# Fitting a nanobody to a lysozyme inhibitor from Variovorax

How does a binder grip a surface that is partly oily, partly charged and partly bare backbone? This site on a Variovorax lysozyme inhibitor poses that problem: a proline-rich loop runs into a strand, with nonpolar side chains close to both acidic and basic ones. Any polar group buried there gives up water and needs a partner in return.

Target sequence: MQKAWLKALGPRETDRWLVRREGPAPEPQWVTVDGTRYLLHAFCKPHDCHDNNAIALYDQGSGGIYGLVQRDGRNKLVGAPPPALAPQLERLWREQWRQKN

Starting nanobody: QVQLVESGGGLVQAGDSLTLSCAASGRTSIIARMGWFRQHPGKEREFVASISLFFDRTYYADSVKGRFTISRDDVKNMVYLQMNSLKPEDTAVYYCAARRLRDRGDSGPRFDYWGQGTQVTVSS

Computed backbone of the complex, before any changes:
Amino acid sequence: MQKAWLKALGPRETDRWLVRREGPAPEPQWVTVDGTRYLLHAFCKPHDCHDNNAIALYDQGSGGIYGLVQRDGRNKLVGAPPPALAPQLERLWREQWRQKN
Amino acid sequence: QVQLVESGGGLVQAGDSLTLSCAASGRTSIIARMGWFRQHPGKEREFVASISLFFDRTYYADSVKGRFTISRDDVKNMVYLQMNSLKPEDTAVYYCAARRLRDRGDSGPRFDYWGQGTQVTVSS
């Protein structure tokens, strides 16, 4: 999984909380999106989670990973997700980082 | 789907050290966390230590911090509990436990798989 995540982020990404996923993180969870089962990862930048956070969908079958990264309040898709997955990544991101638990 | 087998329990004197081992077998790829619980005579099972298999994070009960260390060997599917400076109050049955990856929306925080337990007795 870590190798796929680094590829999805791209070679120029150096922020430790993104590259090493060193920040606060819940346990991964299974989700099914359009018939495909993914392992959902979520994590954020220590002490700055509101505007610096991420989710990632890991497909154990293919080894592929797709994510949504918020950096300084701006969201960006990573891993070149199929177009149909983008709204689902945005929905899962809002559920994780904008809904009160 | 997952079996857990503890080993390394026994009778020791106060101040001694002991290492417990837990071997996991079966569908170990679905495990998110492994840990140790203990049950004192006549009391409920209590948390001792756990390790996240995704984040290399360890957690300890206050009563064992600084004395116990949890570690893992991913190649052998083993989890260890190093117990140092043992006290008579550490006397208990020690259980290895594992928590599986949850489906989103599942609110069950409990451990799903349990070993049979290994007795640790610390004499004064």

Numbering runs sequentially along each chain, without an antibody scheme. The structures and binding outcomes are all predictions, with no experimental measurements behind them. Each round makes substitutions in the template, the best nanobody so far, whose binding loops are CDR1, CDR2 and CDR3.

## Round 1

CDR3 receives tryptophan in place of Arg102, which pairs backbone to backbone with target Trp30, and glutamine in place of Asp103, which forms a salt bridge with target Arg37.

The pair appears severely detrimental to predicted binding, and the template stays. No reliable pose emerges. Added bulk or the lost charges could be responsible.

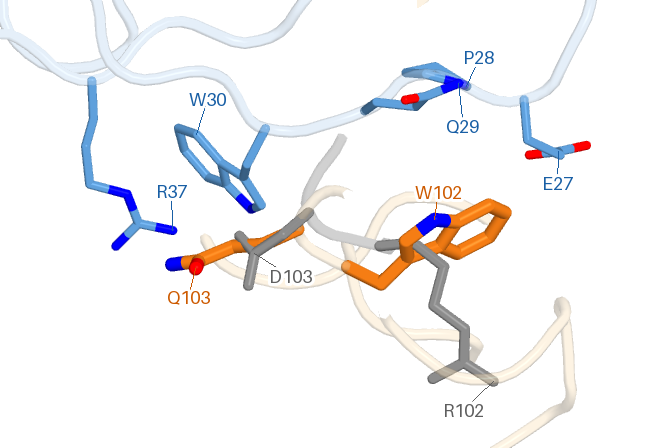
Tryptophan at 102 and glutamine at 103 near target Gln29, Trp30 and Arg37, with old side chains gray, new ones orange and target residues blue. Throughout, dashed lines are the polar contacts of just the one model drawn; the description keeps to bonds found in a majority of the models.

## Round 2

Valine in place of Phe54 shrinks a CDR2 residue that rests on target Pro28, Leu39 and His41. Tyrosine in place of Leu101 enlarges a CDR3 residue lying against target Pro28, Trp30 and Leu39.

The prediction is an improvement on the template, so both carry forward. Val54 reaches only Pro28, while Tyr101 keeps leucine's partners and adds a hydrogen bond from its backbone to Trp30. In CDR1, Ser29 gains a backbone hydrogen bond to target Gln60, and Ala32 meets target Glu27. A flat ring plausibly suits the proline and tryptophan, though neither substitution is tested alone.

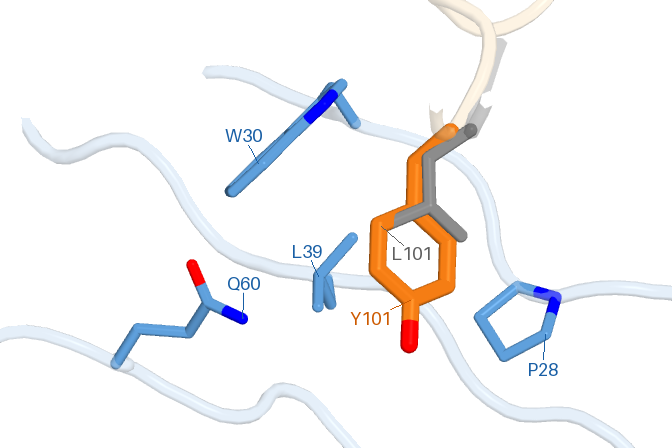
Tyrosine in place of Leu101, with target Pro28, Trp30 and Leu39.

## Round 3

Leucine in place of Tyr101 removes the ring from target Pro28, Trp30 and Leu39. Glutamate in place of Asp103 lengthens the acid paired with target Arg37.

This binder is predicted to stick far worse than the template and has no dependable pose. Leucine was workable alongside Phe54, so having a ring at neither position may leave the patch poorly covered.

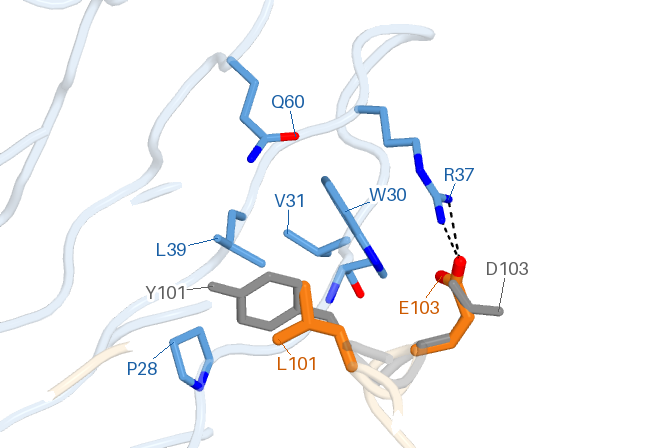
Leucine at 101 and glutamate at 103, with target Pro28, Trp30, Arg37 and Leu39.

## Round 4

Threonine in place of Val54 adds a hydroxyl beside target Pro28, and asparagine in place of Asp103 neutralizes the partner of target Arg37.

Computed affinity roughly matches the template's, and the template is kept. Thr54 still leans on Pro28, while Asn103 only grazes target Gln29 and Trp30. The salt bridge seems dispensable here, perhaps because water competes for both charges.

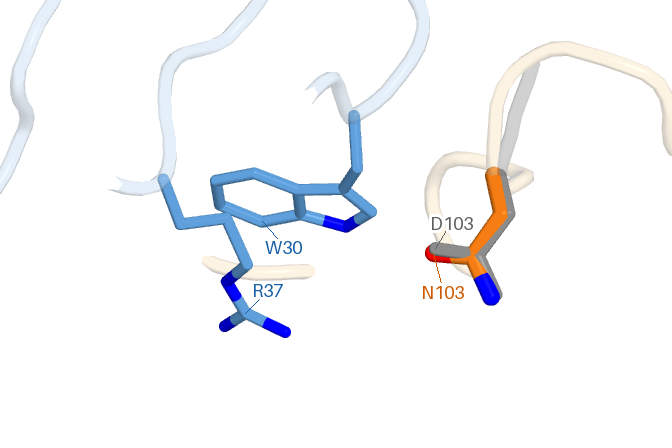
Asparagine in place of Asp103, with target Trp30 and Arg37.

## Round 5

Phenylalanine in place of Arg33 removes a CDR1 salt bridge to target Glu27. Tryptophan in place of Tyr101 puts a larger ring against target Pro28, Trp30 and Leu39.

These substitutions appear highly detrimental to modelled binding, leaving no trustworthy pose. Phenylalanine cannot balance an acid, and tryptophan may be too broad for the patch.

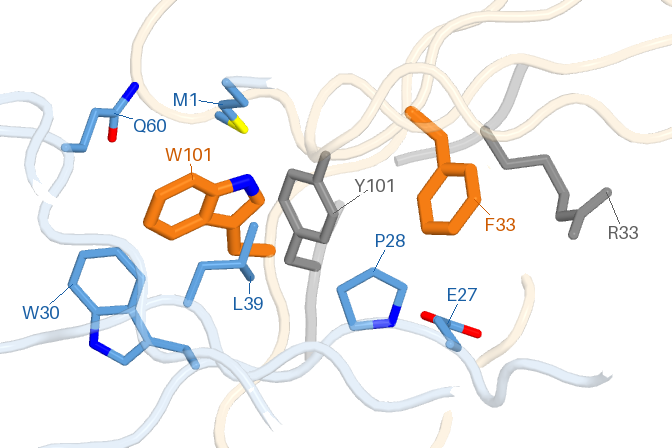
Phenylalanine at 33 and tryptophan at 101, with target Glu27, Pro28, Trp30 and Leu39.

## Round 6

Both substitutions affect salt bridges: lysine in place of Arg33, partner to target Glu27, and serine in place of Asp103, partner to target Arg37.

The result is a predicted regression from the template. Lys33 finds no lasting contact, and Ser103 merely brushes target Gln29 and Trp30. Since round 4 tolerates losing the Arg37 bridge, suspicion falls on lysine, which keeps the charge but lacks arginine's reach and forked tip.

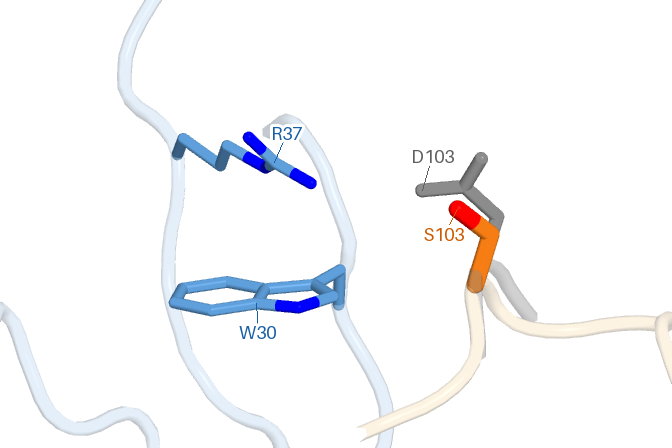
Serine in place of Asp103, with target Trp30 and Arg37.

## Round 7

Glutamate in place of Asp103 again extends the acid facing target Arg37. Tyrosine in place of Arg104 alters a residue that lies along target Gln29, Val31 and Leu40, pairs with Trp30's backbone and forms a salt bridge with Glu95.

This binder is expected to stick better and becomes the template. Glu103 keeps the bridge, and its backbone and that of Asp106 gain hydrogen bonds to target Gln29. Tyr104 preserves the backbone pairing, covers Val31, Leu40 and Leu92, and hydrogen-bonds to Glu95. A nonpolar ring with a polar tip seems well matched to this corner, although glutamate may share the credit.

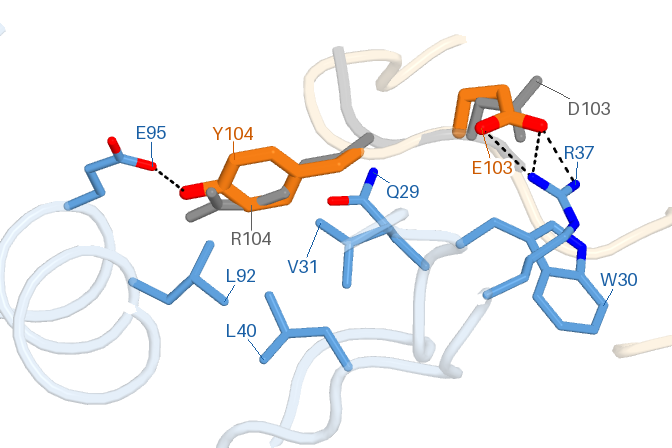
Glutamate at 103 and tyrosine at 104, with target Val31, Arg37, Leu40, Leu92 and Glu95.

## Round 8

Histidine in place of Ala32 adds bulk against target Glu27. Leucine goes in place of both Arg102, backbone partner of target Trp30, and Glu103, which bonds to target Gln29 and Arg37.

Predicted affinity falls far below the template's, with no credible pose. Histidine may crowd Glu27, or the leucines may unsettle a loop that was highly polar.

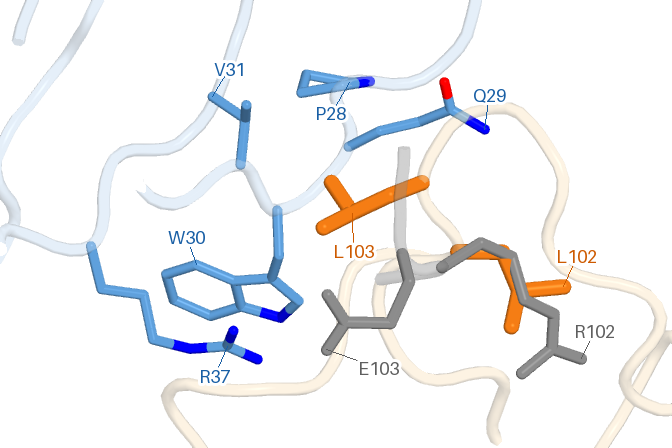
Leucines at 102 and 103, overlaid on the template's pose near target Gln29, Trp30 and Arg37.

## Round 9

The nanobody takes phenylalanine in place of Ser29, whose backbone bonds to target Gln60, and leucine in place of Tyr104, which spans target Val31, Leu40, Leu92 and Glu95.

The combination appears detrimental to predicted binding and is dropped. Phe29 keeps its backbone bond. Leu104 still pairs with target Trp30 and touches Gln29, Val31 and Leu40, but misses Leu92 and Glu95. Binder Glu103 now touches Trp30, while Asp106 loses its bond to Gln29. Leucine probably lacks the length and polar tip this corner favors.

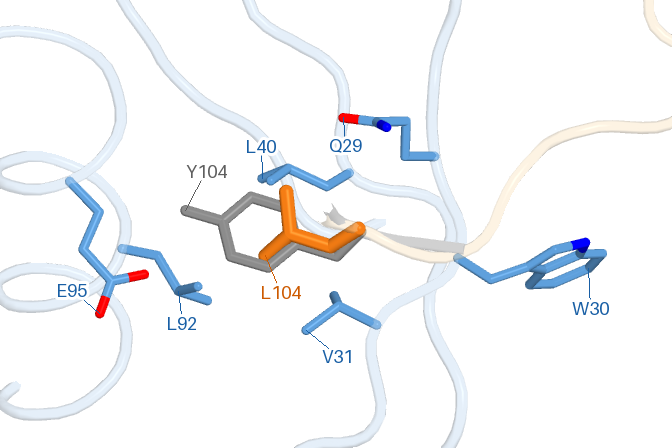
Leucine in place of Tyr104, with target Val31, Leu40, Leu92 and Glu95.

## Round 10

CDR2 receives phenylalanine in place of Val54, which touches target Pro28, and glutamine in place of Phe55, which lies on target Ala25 and Pro28.

The model shows essentially no change from the template, which is retained. Phe54 contacts only Pro28, Gln55 skims target Gly23 and Ala25, and binder Arg33 loses its bridge to target Glu27. Moving the ring by one position may simply trade one contact for another.

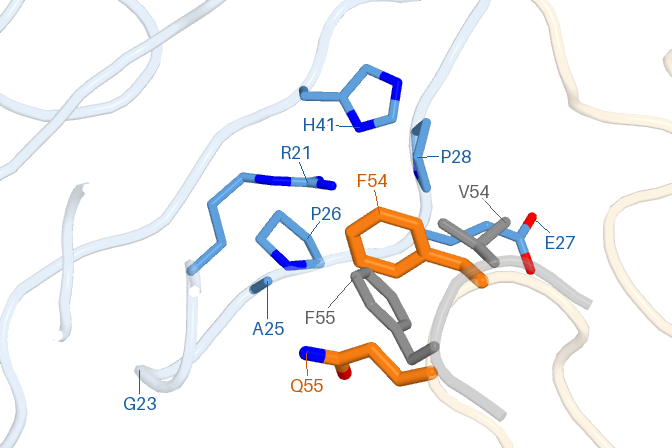
Phenylalanine at 54 and glutamine at 55, with target Gly23, Ala25 and Pro28.

## Round 11

Aspartate in place of Arg99 reverses a CDR3 charge paired with target Glu27. Phenylalanine goes in place of both Tyr101, on target Pro28, Trp30 and Leu39, and Tyr104, whose hydroxyl reaches target Glu95.

The variant is predicted to stick far worse than the template and cannot be placed reliably. Repulsion between the two acids is a likely cause, which obscures what the hydroxyls are worth.

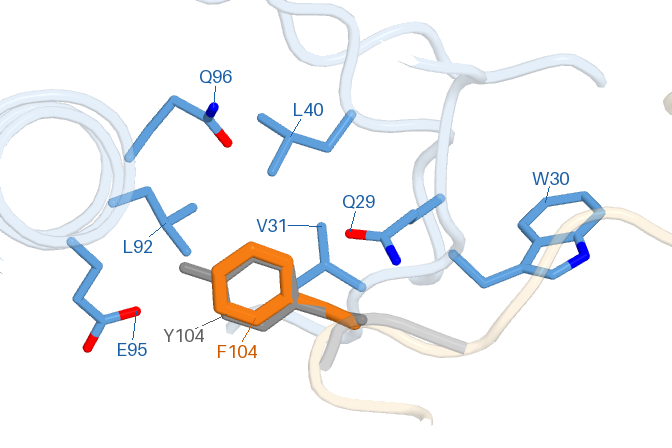
Phenylalanine in place of Tyr104, with target Val31, Leu40, Leu92 and Glu95.

## Round 12

Tryptophan in place of Arg102, backbone partner of target Trp30, now comes with alanine in place of Gly105, which just brushes target Gln29.

Computed affinity drops steeply from the template's, and the pose is uncertain. Both variants with tryptophan at 102 fare badly, suggesting that a side chain can matter even where the contact runs through backbone. Alanine could also restrict the loop.

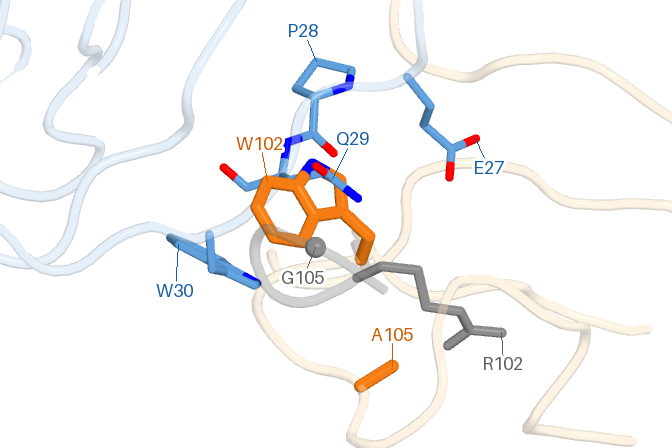
Tryptophan at 102 and alanine at 105, overlaid on the template's pose near target Pro28, Gln29 and Trp30.

## Round 13

Isoleucine in place of Phe55 changes the group covering target Ala25 and Pro28. Arginine in place of Asp106 reverses the charge of a residue whose backbone bonds to target Gln29.

The pair appears strongly detrimental to predicted binding, and no convincing pose forms. Glutamine was tolerated at 55 alongside Phe54, so isoleucine's branching or extra positive charge in an arginine-rich CDR3 may be the trouble.

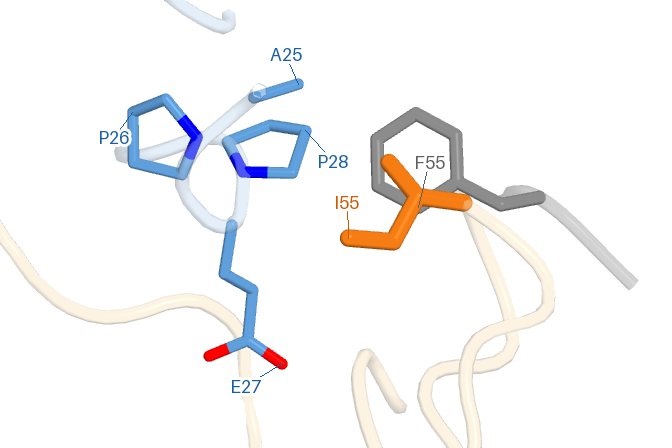
Isoleucine in place of Phe55, with target Ala25, Pro26 and Pro28.

## Round 14

Tyrosine in place of Arg99 removes a salt bridge to target Glu27, and leucine in place of Gly105 adds a side chain where contact with target Gln29 is faint.

The prediction is a large regression from the template, without a settled pose. The lost bridge may matter, as may glycine's ability to adopt backbone angles that strain other residues.

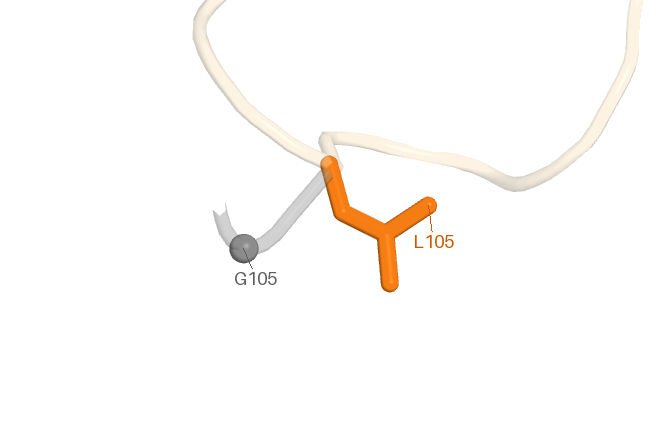
Leucine in place of Gly105, overlaid on the template's pose, with no target residue close enough to draw.

## Round 15

Isoleucine goes in place of both Tyr101, on target Pro28, Trp30 and Leu39, and Tyr104, on target Val31, Leu40, Leu92 and Glu95.

This binder is expected to stick far worse than the template, and its placement is unresolved. Hydrophobicity alone seems insufficient: short, branched side chains offer neither the rings' breadth nor a partner for Glu95.

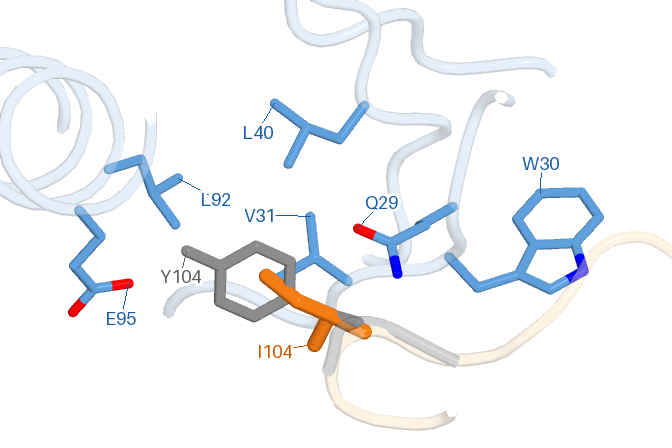
Isoleucine in place of Tyr104, with target Val31, Leu40, Leu92 and Glu95.

## Round 16

The substitutions are leucine in place of Phe55, which rests on target Ala25 and Pro28, and phenylalanine in place of Gly105, at the fringe of target Gln29.

Modelled affinity decreases sharply relative to the template, again without a reliable pose. Every replacement of Gly105 has accompanied a large loss, hinting that the loop needs glycine, though each has had a companion substitution.

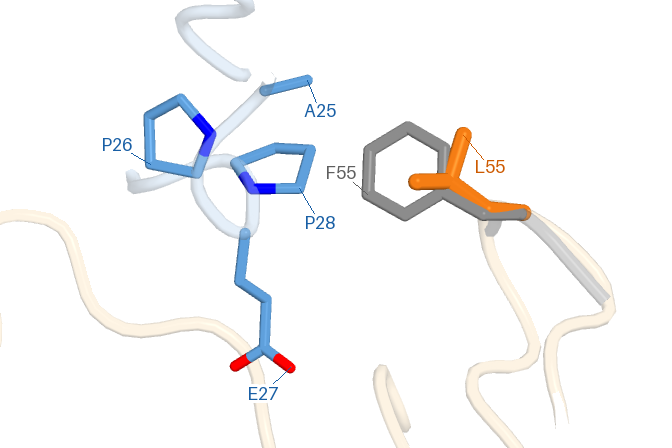
Leucine in place of Phe55, with target Ala25, Pro26 and Pro28.

## Round 17

Phenylalanine in place of Val54, on target Pro28, and glutamine in place of Phe55, on target Ala25 and Pro28, return. Joining them is serine in place of Gly108, a CDR3 residue with no lasting target contact.

The trio appears beneficial to predicted binding and becomes the template. Phe54 spreads over target Pro26, Glu27 and Pro28, and Gln55 hydrogen-bonds to the backbone of target Gly23. Binder Gly105 gains a backbone bond to target Gln29 as Glu103 loses one.

Only Ser108 separates this variant from round 10, so it makes the difference in this setting. It has no steady target contact either, so its own contacts cannot explain why; it may steady the shape of CDR3.

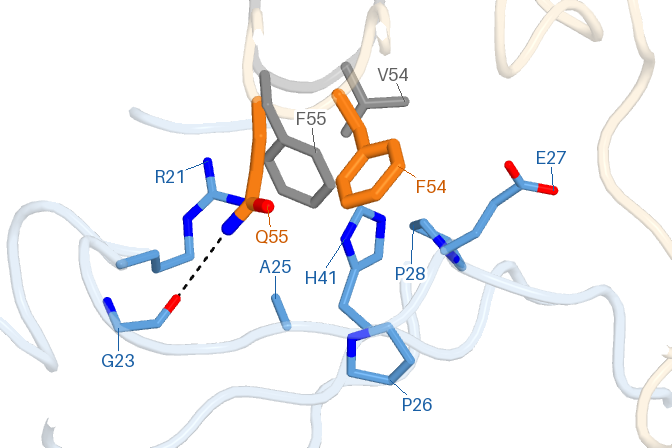
Phenylalanine at 54 and glutamine at 55, with target Gly23, Pro26, Glu27 and Pro28.

## Round 18

Glycine in place of Phe54 takes the ring off target Pro26, Glu27 and Pro28. Arginine in place of Tyr101 brings charge to target Pro28, Trp30 and Leu39, and aspartate in place of Glu103 shortens the acid facing target Arg37.

The prediction is a steep regression from the template, with no dependable pose. Aspartate served in earlier templates, so stripping both rings from Pro28 is the likelier cause.

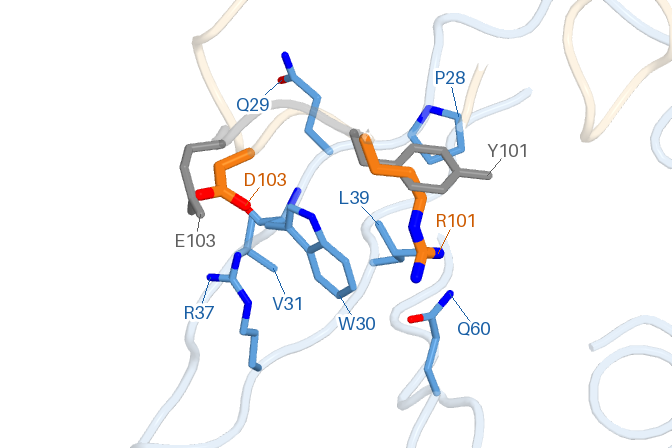
Arginine at 101 and aspartate at 103, overlaid on the template's pose near target Pro28, Trp30, Arg37 and Leu39.

## What this target wants

The round 17 design is the best overall, with a confidently modelled interface and far better predicted binding than the start. It carries Gln55, Tyr101, Glu103, Tyr104 and Ser108, with the original Phe54 restored.

Final nanobody: QVQLVESGGGLVQAGDSLTLSCAASGRTSIIARMGWFRQHPGKEREFVASISLFQDRTYYADSVKGRFTISRDDVKNMVYLQMNSLKPEDTAVYYCAARRYREYGDSSPRFDYWGQGTQVTVSS

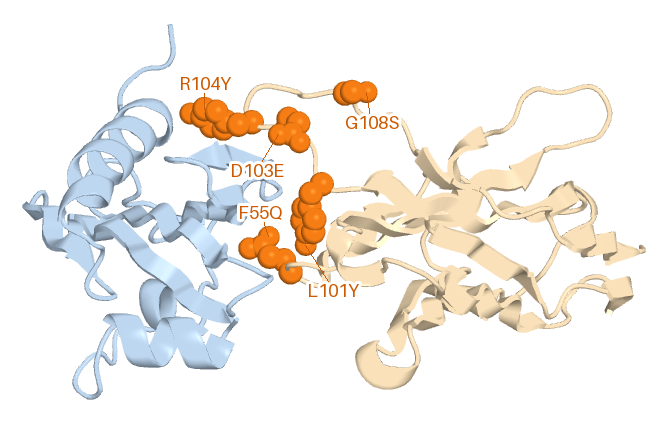
The final complex, with the target pale blue, the binder pale orange and side chains that differ from the start as orange spheres.

The predictions favor a CDR3 that hydrogen-bonds through its backbone to target Gln29 and Trp30, with two tyrosines alongside. Tyr101 covers target Pro28, Trp30 and Leu39, while Tyr104 covers Val31, Leu40 and Leu92 and offers Glu95 a hydroxyl. They also favor arginines at binder positions 33 and 99, facing target Glu27. An acid at 103 pairs with target Arg37, but seems more negotiable.

In CDR2, the preferred design sets a ring at 54 against the target's prolines, with Gln55 and Arg57 bonding to the backbone of target Gly23. That arrangement comes out ahead only with serine at 108.

Most losses involve several substitutions, so the warnings are tentative. The predictions argue against exchanging the tyrosines for aliphatic residues, leaving target Pro28 without a ring, removing the arginines that face Glu27, and replacing binder Arg102 with a hydrophobic residue or Gly105 with anything larger.